# Tuning a minibinder against a Bacillus zinc-finger protein

The target is a zinc-finger domain-containing protein from the Bacillus cereus group, possibly just one domain of it.

Target sequence: MSARKKRIQILNLQDHYCLPCEHRTASHAYCIQNCNVGFKIHELGLALFPPENCYRQKSEKKWDSLCAKAISMKESGMEFSRIATILGCHANTIREQLKRRDLL

Starting binder, 79 residues: SKKEEKEKKKIRKKALKVLKKQLKEAKKMRKSAPKGDKEAQTFYREAIEHYKEMIELVQQGKVPLPFHPFLNMLPNYNQ

Here is the predicted structure of the unmutated complex.
């Protein structure tokens, strides 16, 4: 099933079943645990954006390497703007990644 | 009923605001991702496509569900 078909099916299920439901404002977790339609919508959503497949997990190795290079360059006296240019990314992104790793 | 249709319009307006904000953020994240990181580029391209299609479908009259998969992309994989 294509991604477009999954999006359409999610919205159609909501229109037909969830919009008139007395639990429409309930938490996501409640609907997943207590409703077959809620569970189906959740499964379709996971197929669109799997949490474990996420780019973030795979990119962490790349950012570990980039952060190590950035720290080495910074310790040699280089400015973040120059480091960003050499590493091919934005200085603000490098700062955010270093902060996440407690290296700033 | 008129009350239900008014409620649907409110939900759709709110959803469009969120979807448009997320589309803008996904485009920003794609530009910020390292140029050599094909996986990041692919992910943000898919996110952009997702939000564009959701906007189109909601504009056509679909009423969005609670947006757990759609809203939890920002800033994309903070979890």
């Amino acid at each position: 099933m294509s991604a477009r078909k999954k999006r359409i099916q999610i919205l159609n299920l909501q229109d037909h079943y969830c919009l008139p439901c007395e639990h429409r404002t309930a938490s996501h977790a409640y609907c997943i645990q207590n409703c077959n339609v809620g569970f189906k919508i959740h499964e379709l959503g996971l197929a669109l954006f799997p949490p474990e497949n996420c780019y973030r997990q795979k990119s962490e190795k790349k950012w570990d390497s980039l952060c190590a290079k950035a720290i080495s360059m910074k310790e040699s006296g280089m400015e973040f703007s120059r480091i960003a240019t050499i590493l091919g990314c934005h200085a603000n992104t490098i700062r955010e990644q270093l902060k996440r790793r407690d290296l700033l | 009923s008129k009350k239900e249709e008014k409620e649907k319009k409110k939900i759709r307006k709110k959803a469009l605001k969120v979807l448009k904000k997320q589309l803008k953020e996904a485009k920003k994240m794609r530009k910020s991702a390292p140029k050599g990181d094909k996986e990041a580029q692919t992910f943000y391209r898919e996110a952009i496509e997702h939000y564009k299609e959701m906007i189109e479908l909601v504009q056509q009259g679909k009423v969005p569900l609670p947006f757990h998969p759609f809203l939890n992309m920002l800033p994309n994989y903070n979890q």

The target's site is largely helical. It mixes greasy side chains (I8, I10, L11, L19, F49, Y55) with charged and polar ones (R4, R7, N12, Q14, D15, R24, H28). The binder meets it mainly with its second helix and the loop that follows.

Each candidate changes the baseline, meaning the best binder so far, and is compared with it. All structures and outcomes here are model predictions, untested by experiment.

## 1. M54E + Q79E

M54, in the binder's second helix, rests against the target's R7 and L11, while the terminal Q79 only grazes the target's R56. If you make both changes, predicted binding drops sharply.

The model cannot place this variant reliably. A charge beside greasy L11 could be costly, but neither change is tested alone.

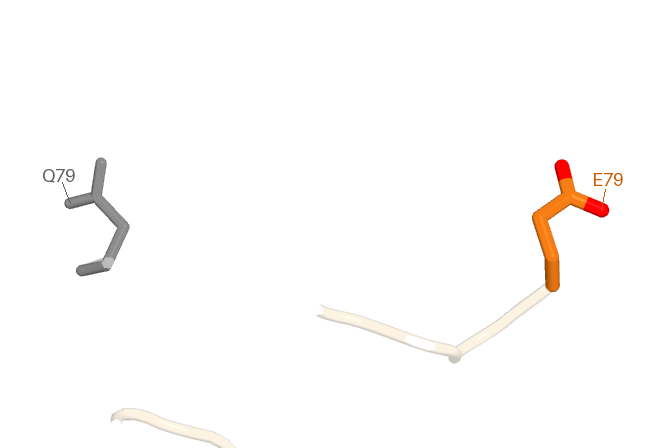
Q79E overlaid on the baseline's pose, with the old side chain gray, the new one orange and no target residue (blue elsewhere) near enough to draw. In every panel, a dashed line is a polar contact in that particular model; the description keeps to bonds found in a majority of the models.

## 2. L65F

The binder's loop residue L65 lightly brushes the target's L11 and Q14. By the model's reckoning, L65F is a weaker binder than the baseline.

Its placement is uncertain, so contacts offer no explanation. A rigid ring may simply fit this spot less well.

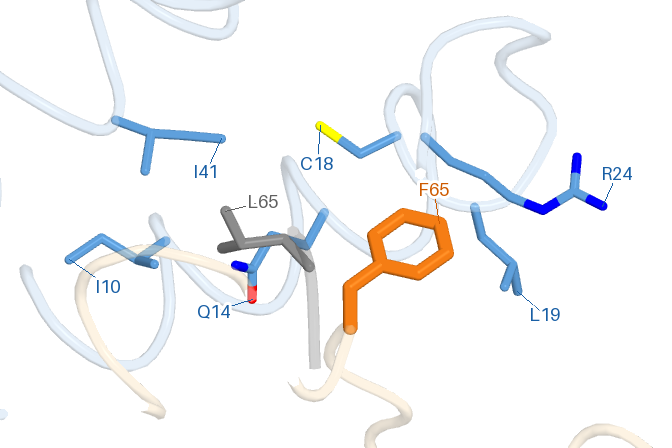
L65F with nearby target residues, including Q14, L19 and R24.

## 3. E39W + N78R

Neither E39, in the binder's second helix, nor N78, in its third, touches the target consistently. The predicted verdict on this pair: a badly impaired binder.

No dependable binding arrangement emerges. Positions with little contact can evidently matter, though the pair doesn't reveal which is responsible.

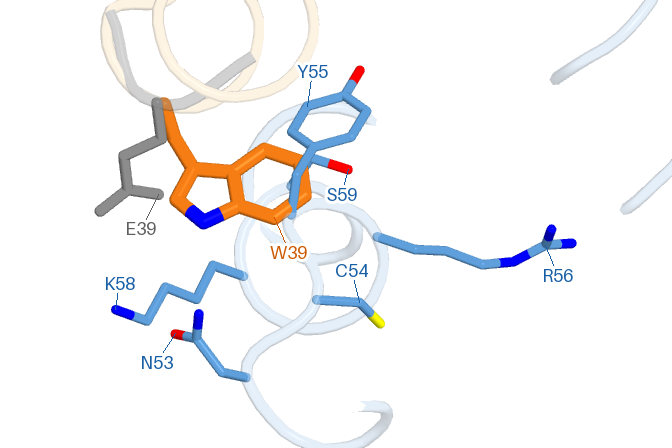
E39W overlaid on the baseline's pose, near target residues including Y55, R56 and K58.

## 4. E53M + K62L

The binder's helical E53 forms salt bridges with the target's R4 and R7. Its loop residue K62 lies against the target's L11 and hydrogen-bonds to N12. For binding, the computed result is a large loss relative to the baseline.

The model finds no convincing fit. Neither replacement can make those polar interactions, and losing the salt bridges is a plausible but unisolated cause.

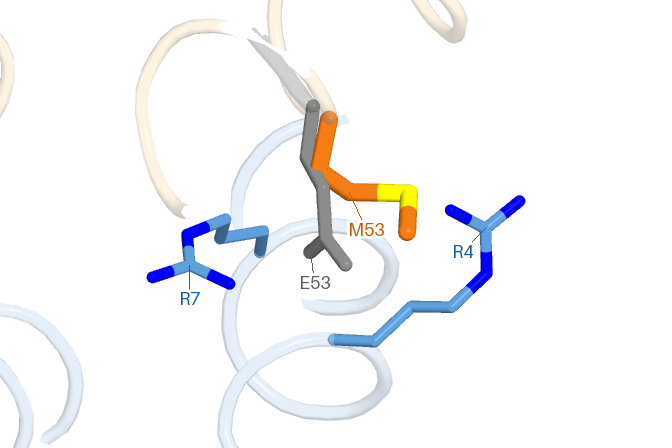
E53M overlaid on the baseline's pose, beside the target's R4 and R7.

## 5. E39F

This changes only the binder's E39, which has no lasting target contact. Assessed by the model, E39F falls far short of the baseline.

Again the binder has no reliable position. Both aromatic replacements tried here fare badly, hinting that a bulky ring is unwelcome, though contacts don't show why.

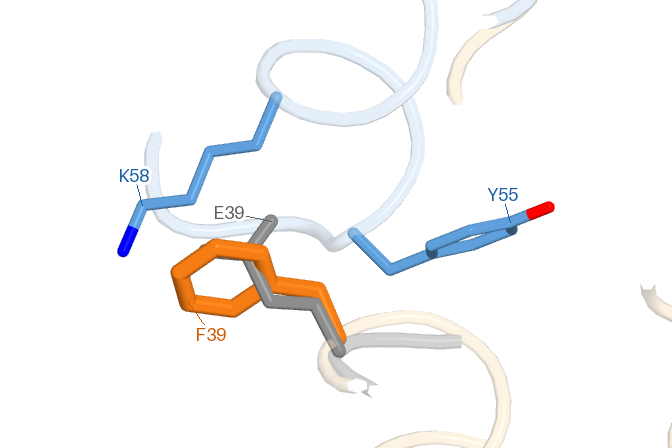
E39F overlaid on the baseline's pose, near the target's Y55 and K58.

## 6. K62Y

The binder's K62 touches the target's L11 and hydrogen-bonds to N12. If K62Y is introduced, binding is expected to improve, and this becomes the baseline.

The binder repositions, with Y62 keeping the L11 contact but giving up the hydrogen bond. A broad ring probably covers leucine better than lysine's slender chain does.

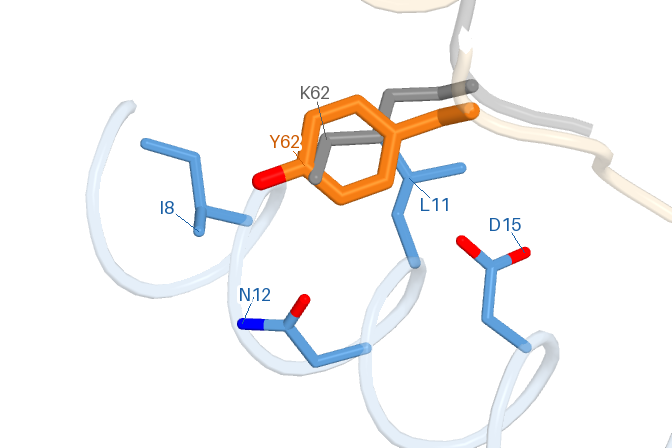
K62Y with the target's I8, L11, N12 and D15.

## 7. Y62N

The binder's new Y62 leans on the target's L11. If you swap it for asparagine, predicted binding goes down.

N62 still touches L11 and restores the hydrogen bond to N12 as the binder moves. Nonpolar coverage seems worth more here than that bond, so tyrosine stays.

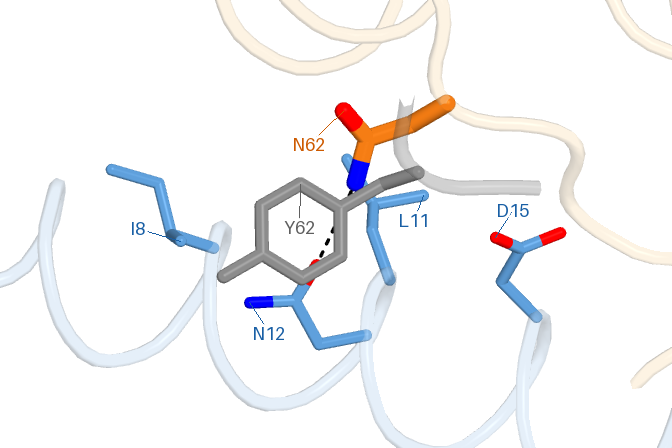
Y62N with the target's I8, L11, N12 and D15.

## 8. V63T

Next along the binder's loop, V63 sits against the target's L19. By the model's reckoning, V63T binds more strongly, and it joins K62Y in the baseline.

T63 keeps the L19 contact and adds a backbone hydrogen bond with the target's D15. Elsewhere, binder Y77 reaches target Y55, and binder F70 leaves target G45. Threonine has valine's branched shape plus a hydroxyl, which may suit this boundary between greasy and acidic surface.

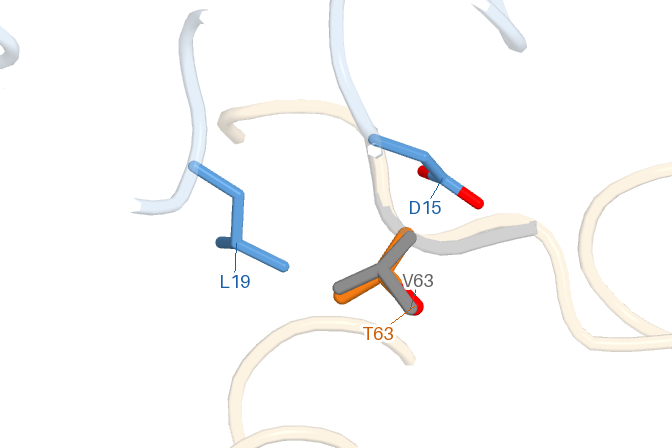
V63T beside the target's D15 and L19, with the old binder overlaid on the new pose.

## 9. F70W

F70, in the binder's loop, nestles against the target's I10 and L48. The predicted verdict on F70W: a roughly equivalent binder, so the baseline stands.

W70 holds no consistent contact. The binder resettles, bringing its L74 against target F49 and giving its Y77 a backbone hydrogen bond with target R56. Those gains may offset the loss.

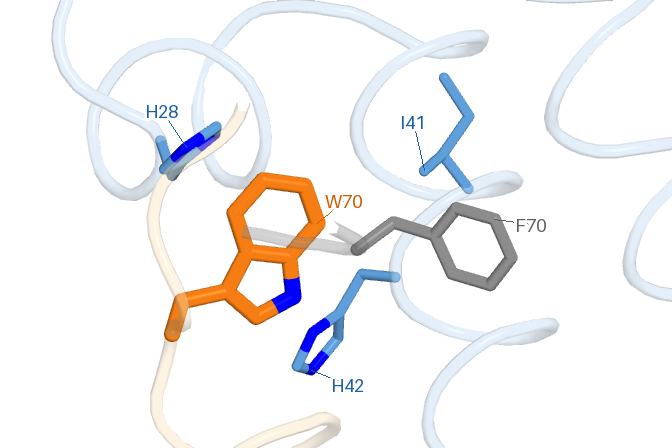
F70W near the target's H28, I41 and H42, with the old binder overlaid on the new pose.

## 10. H68Y

The binder's loop residue H68 skims the target's Q14, H28 and I41. For H68Y, the computed binding result is near parity, and the change is not kept.

Y68 presses against those residues and I10, and binder L65 gains a backbone hydrogen bond with target Q14. But the binder moves, and its L65, F70 and Y77 lose the target's L19, L48 and Y55, respectively. The trade appears to cancel out.

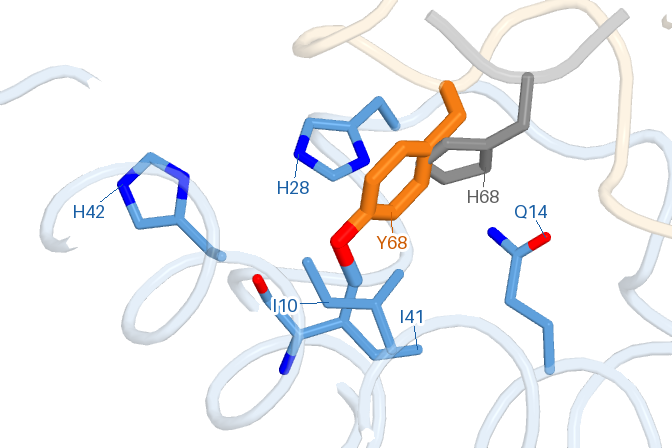
H68Y with the target's I10, Q14, H28, I41 and H42.

## 11. F43L

In the binder's second helix, F43 meets the target's F49. Assessed by the model, F43L performs about like the baseline, which stays.

L43 instead touches the target's N53 and Y55. In the altered arrangement, binder P34, K35 and D37 reach target W63, H90 and K62, respectively. These contacts may compensate for the lost pairing of rings.

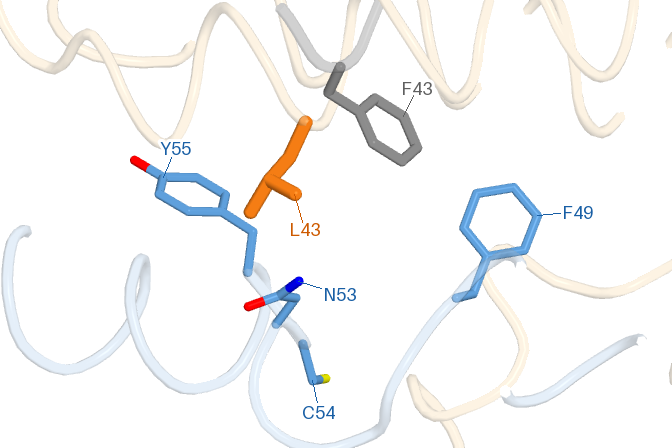
F43L with the target's F49, N53, C54 and Y55.

## 12. M54V + M73P

The binder's M54 contacts the target's R7 and L11, and M73, in its third helix, contacts the target's F49. If both changes are introduced, binding is expected to strengthen, and both are carried forward.

V54 retains only R7, while P73 stays on F49. The binder adjusts, and its F70 trades the target's L48 for L11. A shorter residue at 54 may make room for that ring, or proline may reshape the nearby backbone; the credit belongs to the pair.

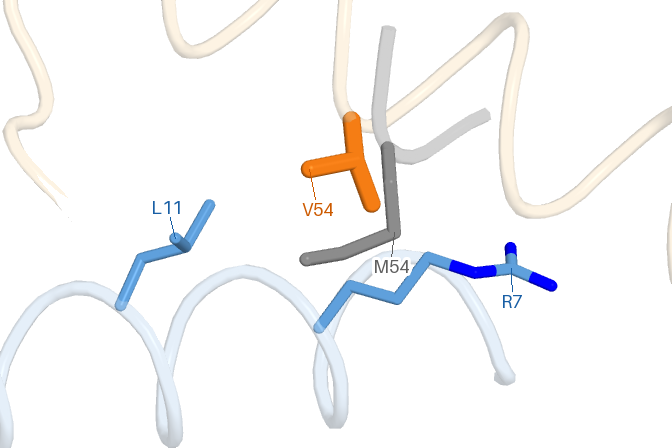
M54V with the target's R7 and L11.

## 13. F70L

The binder's F70 now lies against the target's R7, I10 and L11. If you make F70L, predicted binding falls.

L70 ends up at the target's H28, and binder H68 loses target Q14 in the move. Since tryptophan was tolerated on an earlier baseline, this position may prefer an aromatic side chain.

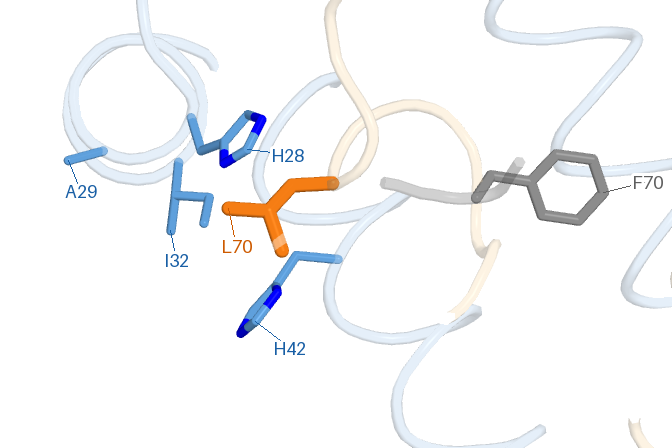
F70L near the target's H28, A29, I32 and H42, with the old binder overlaid on the new pose.

## 14. Y62A + H68Y

Binder Y62 now covers the target's L11 and N12, and binder H68 touches the target's Q14. By the model's reckoning, this variant binds far more weakly than the baseline.

A62 keeps only L11, and Y68 just grazes the target's H28. The binder's loop is displaced: P69 leaves H28, P66 forms a backbone hydrogen bond with it, and F67 meets H28 and target I41. Alanine's poor coverage may contribute, but this candidate cannot separate the changes.

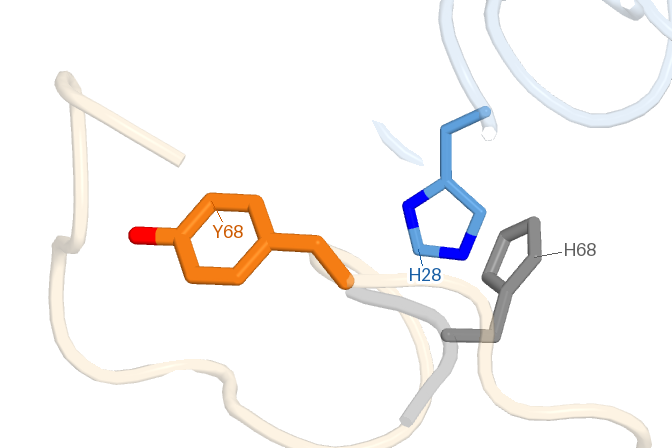
H68Y beside the target's H28, with the old binder overlaid on the new pose.

## 15. E39V

In this baseline, the binder's E39 rests on the target's Y55. The predicted verdict on E39V: a comparable binder, not adopted.

V39 makes only glancing contact with Y55, and binder L65 loses target R24. The acid appears dispensable, suggesting that bulk troubled the aromatic variants, although they had a different baseline.

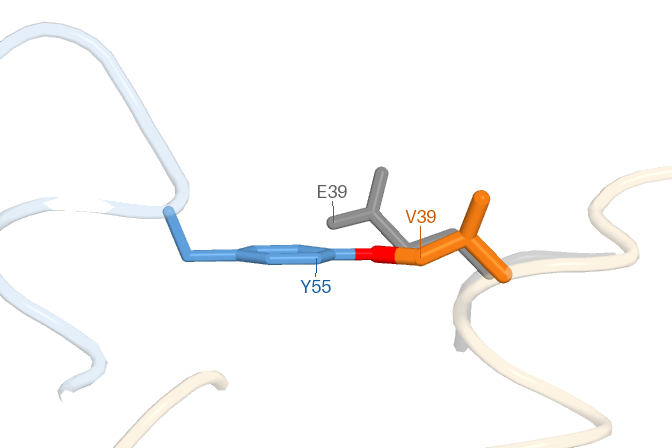
E39V beside the target's Y55.

## 16. H68Y

This change returns alone on the current baseline, where binder H68 contacts target Q14. The computed result is a loss of binding.

Y68 moves to the target's H28 and forms a backbone hydrogen bond there. Binder F67 gains target H28 and C31, and binder P69 trades H28 for G45. Meanwhile, binder K8 and P73 lose target L19 and F49, respectively.

A change that was neutral earlier now seems to disturb more than it adds. The steeper drop in candidate 14 suggests Y62A carried its own cost.

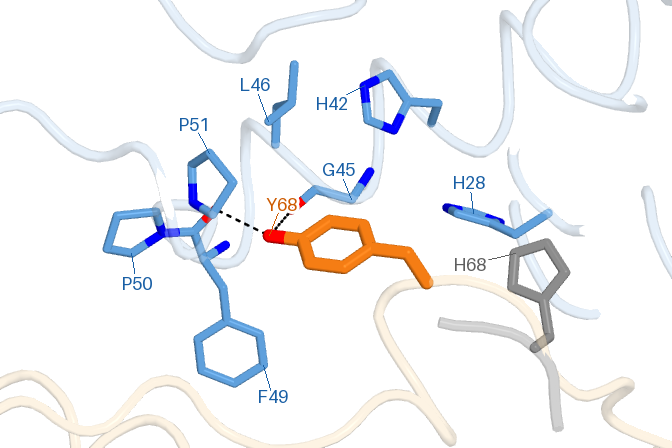
H68Y with nearby target residues, including H28, G45 and F49.

## 17. P64Y

The binder's loop residue P64 tucks against the target's L11. Assessed by the model, P64Y underperforms the baseline.

Y64 still touches L11. As the binder reorients, its Y62 gains target I8 and its T63 adds contact and a hydrogen bond with target D15, but its F70 loses L11. Proline's rigidity may help hold the loop in place.

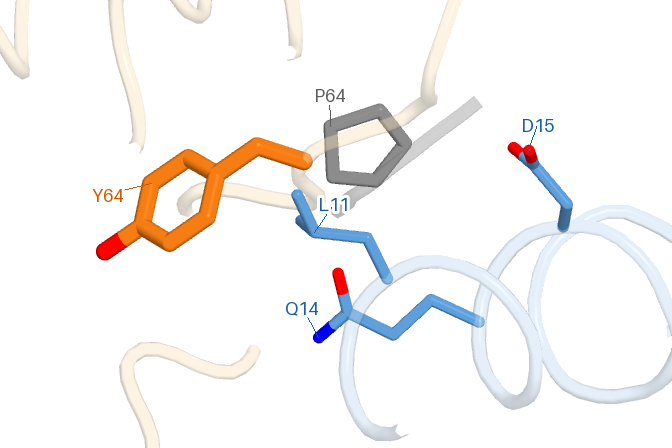
P64Y with the target's L11, Q14 and D15.

## 18. A47W + L65R

A47, in the binder's second helix, is only just in reach of the target's F49, while binder L65 lies along target R24. If both changes are introduced, binding is expected to weaken.

W47 settles on F49. R65 contacts the target's Q14, C18 and R24, with backbone-mediated hydrogen bonds to Q14, R24 and A26. The binder tilts into a different position, its K8 gaining a salt bridge with target D15 and its F43 losing F49. Tryptophan may crowd out F43, but these mostly richer contacts don't clearly explain the decline.

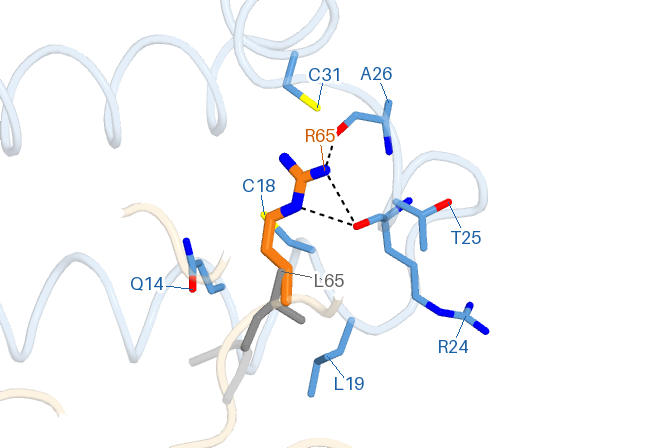
L65R with nearby target residues, including Q14, C18, R24 and A26.

## 19. L57W

L57, in the binder's second helix, fits against the target's I8 and L11. If you make L57W, predicted binding plunges.

The model cannot dock this variant with confidence. Tryptophan is probably too large for a spot that suits leucine.

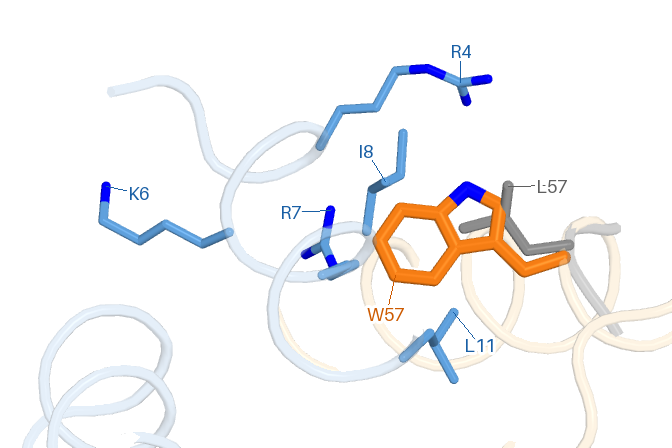
L57W overlaid on the baseline's pose, near target residues including R7, I8 and L11.

## What this target wants

The best design is candidate 12, carrying M54V + K62Y + V63T + M73P. It is predicted to bind far better than the start, with a confidently modelled interface.

Final sequence: SKKEEKEKKKIRKKALKVLKKQLKEAKKMRKSAPKGDKEAQTFYREAIEHYKEVIELVQQGYTPLPFHPFLNPLPNYNQ

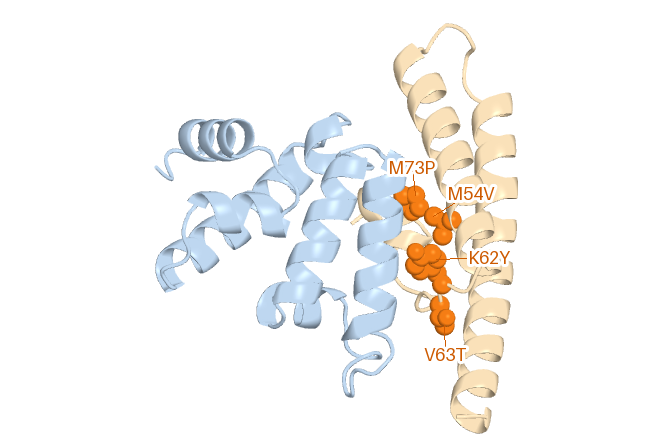
The final complex, with the target pale blue, the binder pale orange and the changed side chains as orange spheres.

The predictions favor nonpolar coverage around the target's I8, I10 and L11. On the binder, that means leucine at 57, proline at 64 and aromatic rings at 62 and 70.

Beside that patch, the favored design meets the target's R4 and R7 with acidic E53 and hydrogen-bonds to R7 through H50. A small polar residue, T63, suits the target's D15 and L19. Binder F43 and P73 contact target F49, with P73 and compact V54 supported only as a pair.

The predictions argue against bulky rings at binder positions 39, 57, 64 and 65, tyrosine at 68 in the final design, and shrinking 62 or 70. Putting a charge at 54 or removing the one at 53 also looks risky, though each was tried only with another change. Extra contacts at one position deserve caution when they pull the rest of the binder out of place.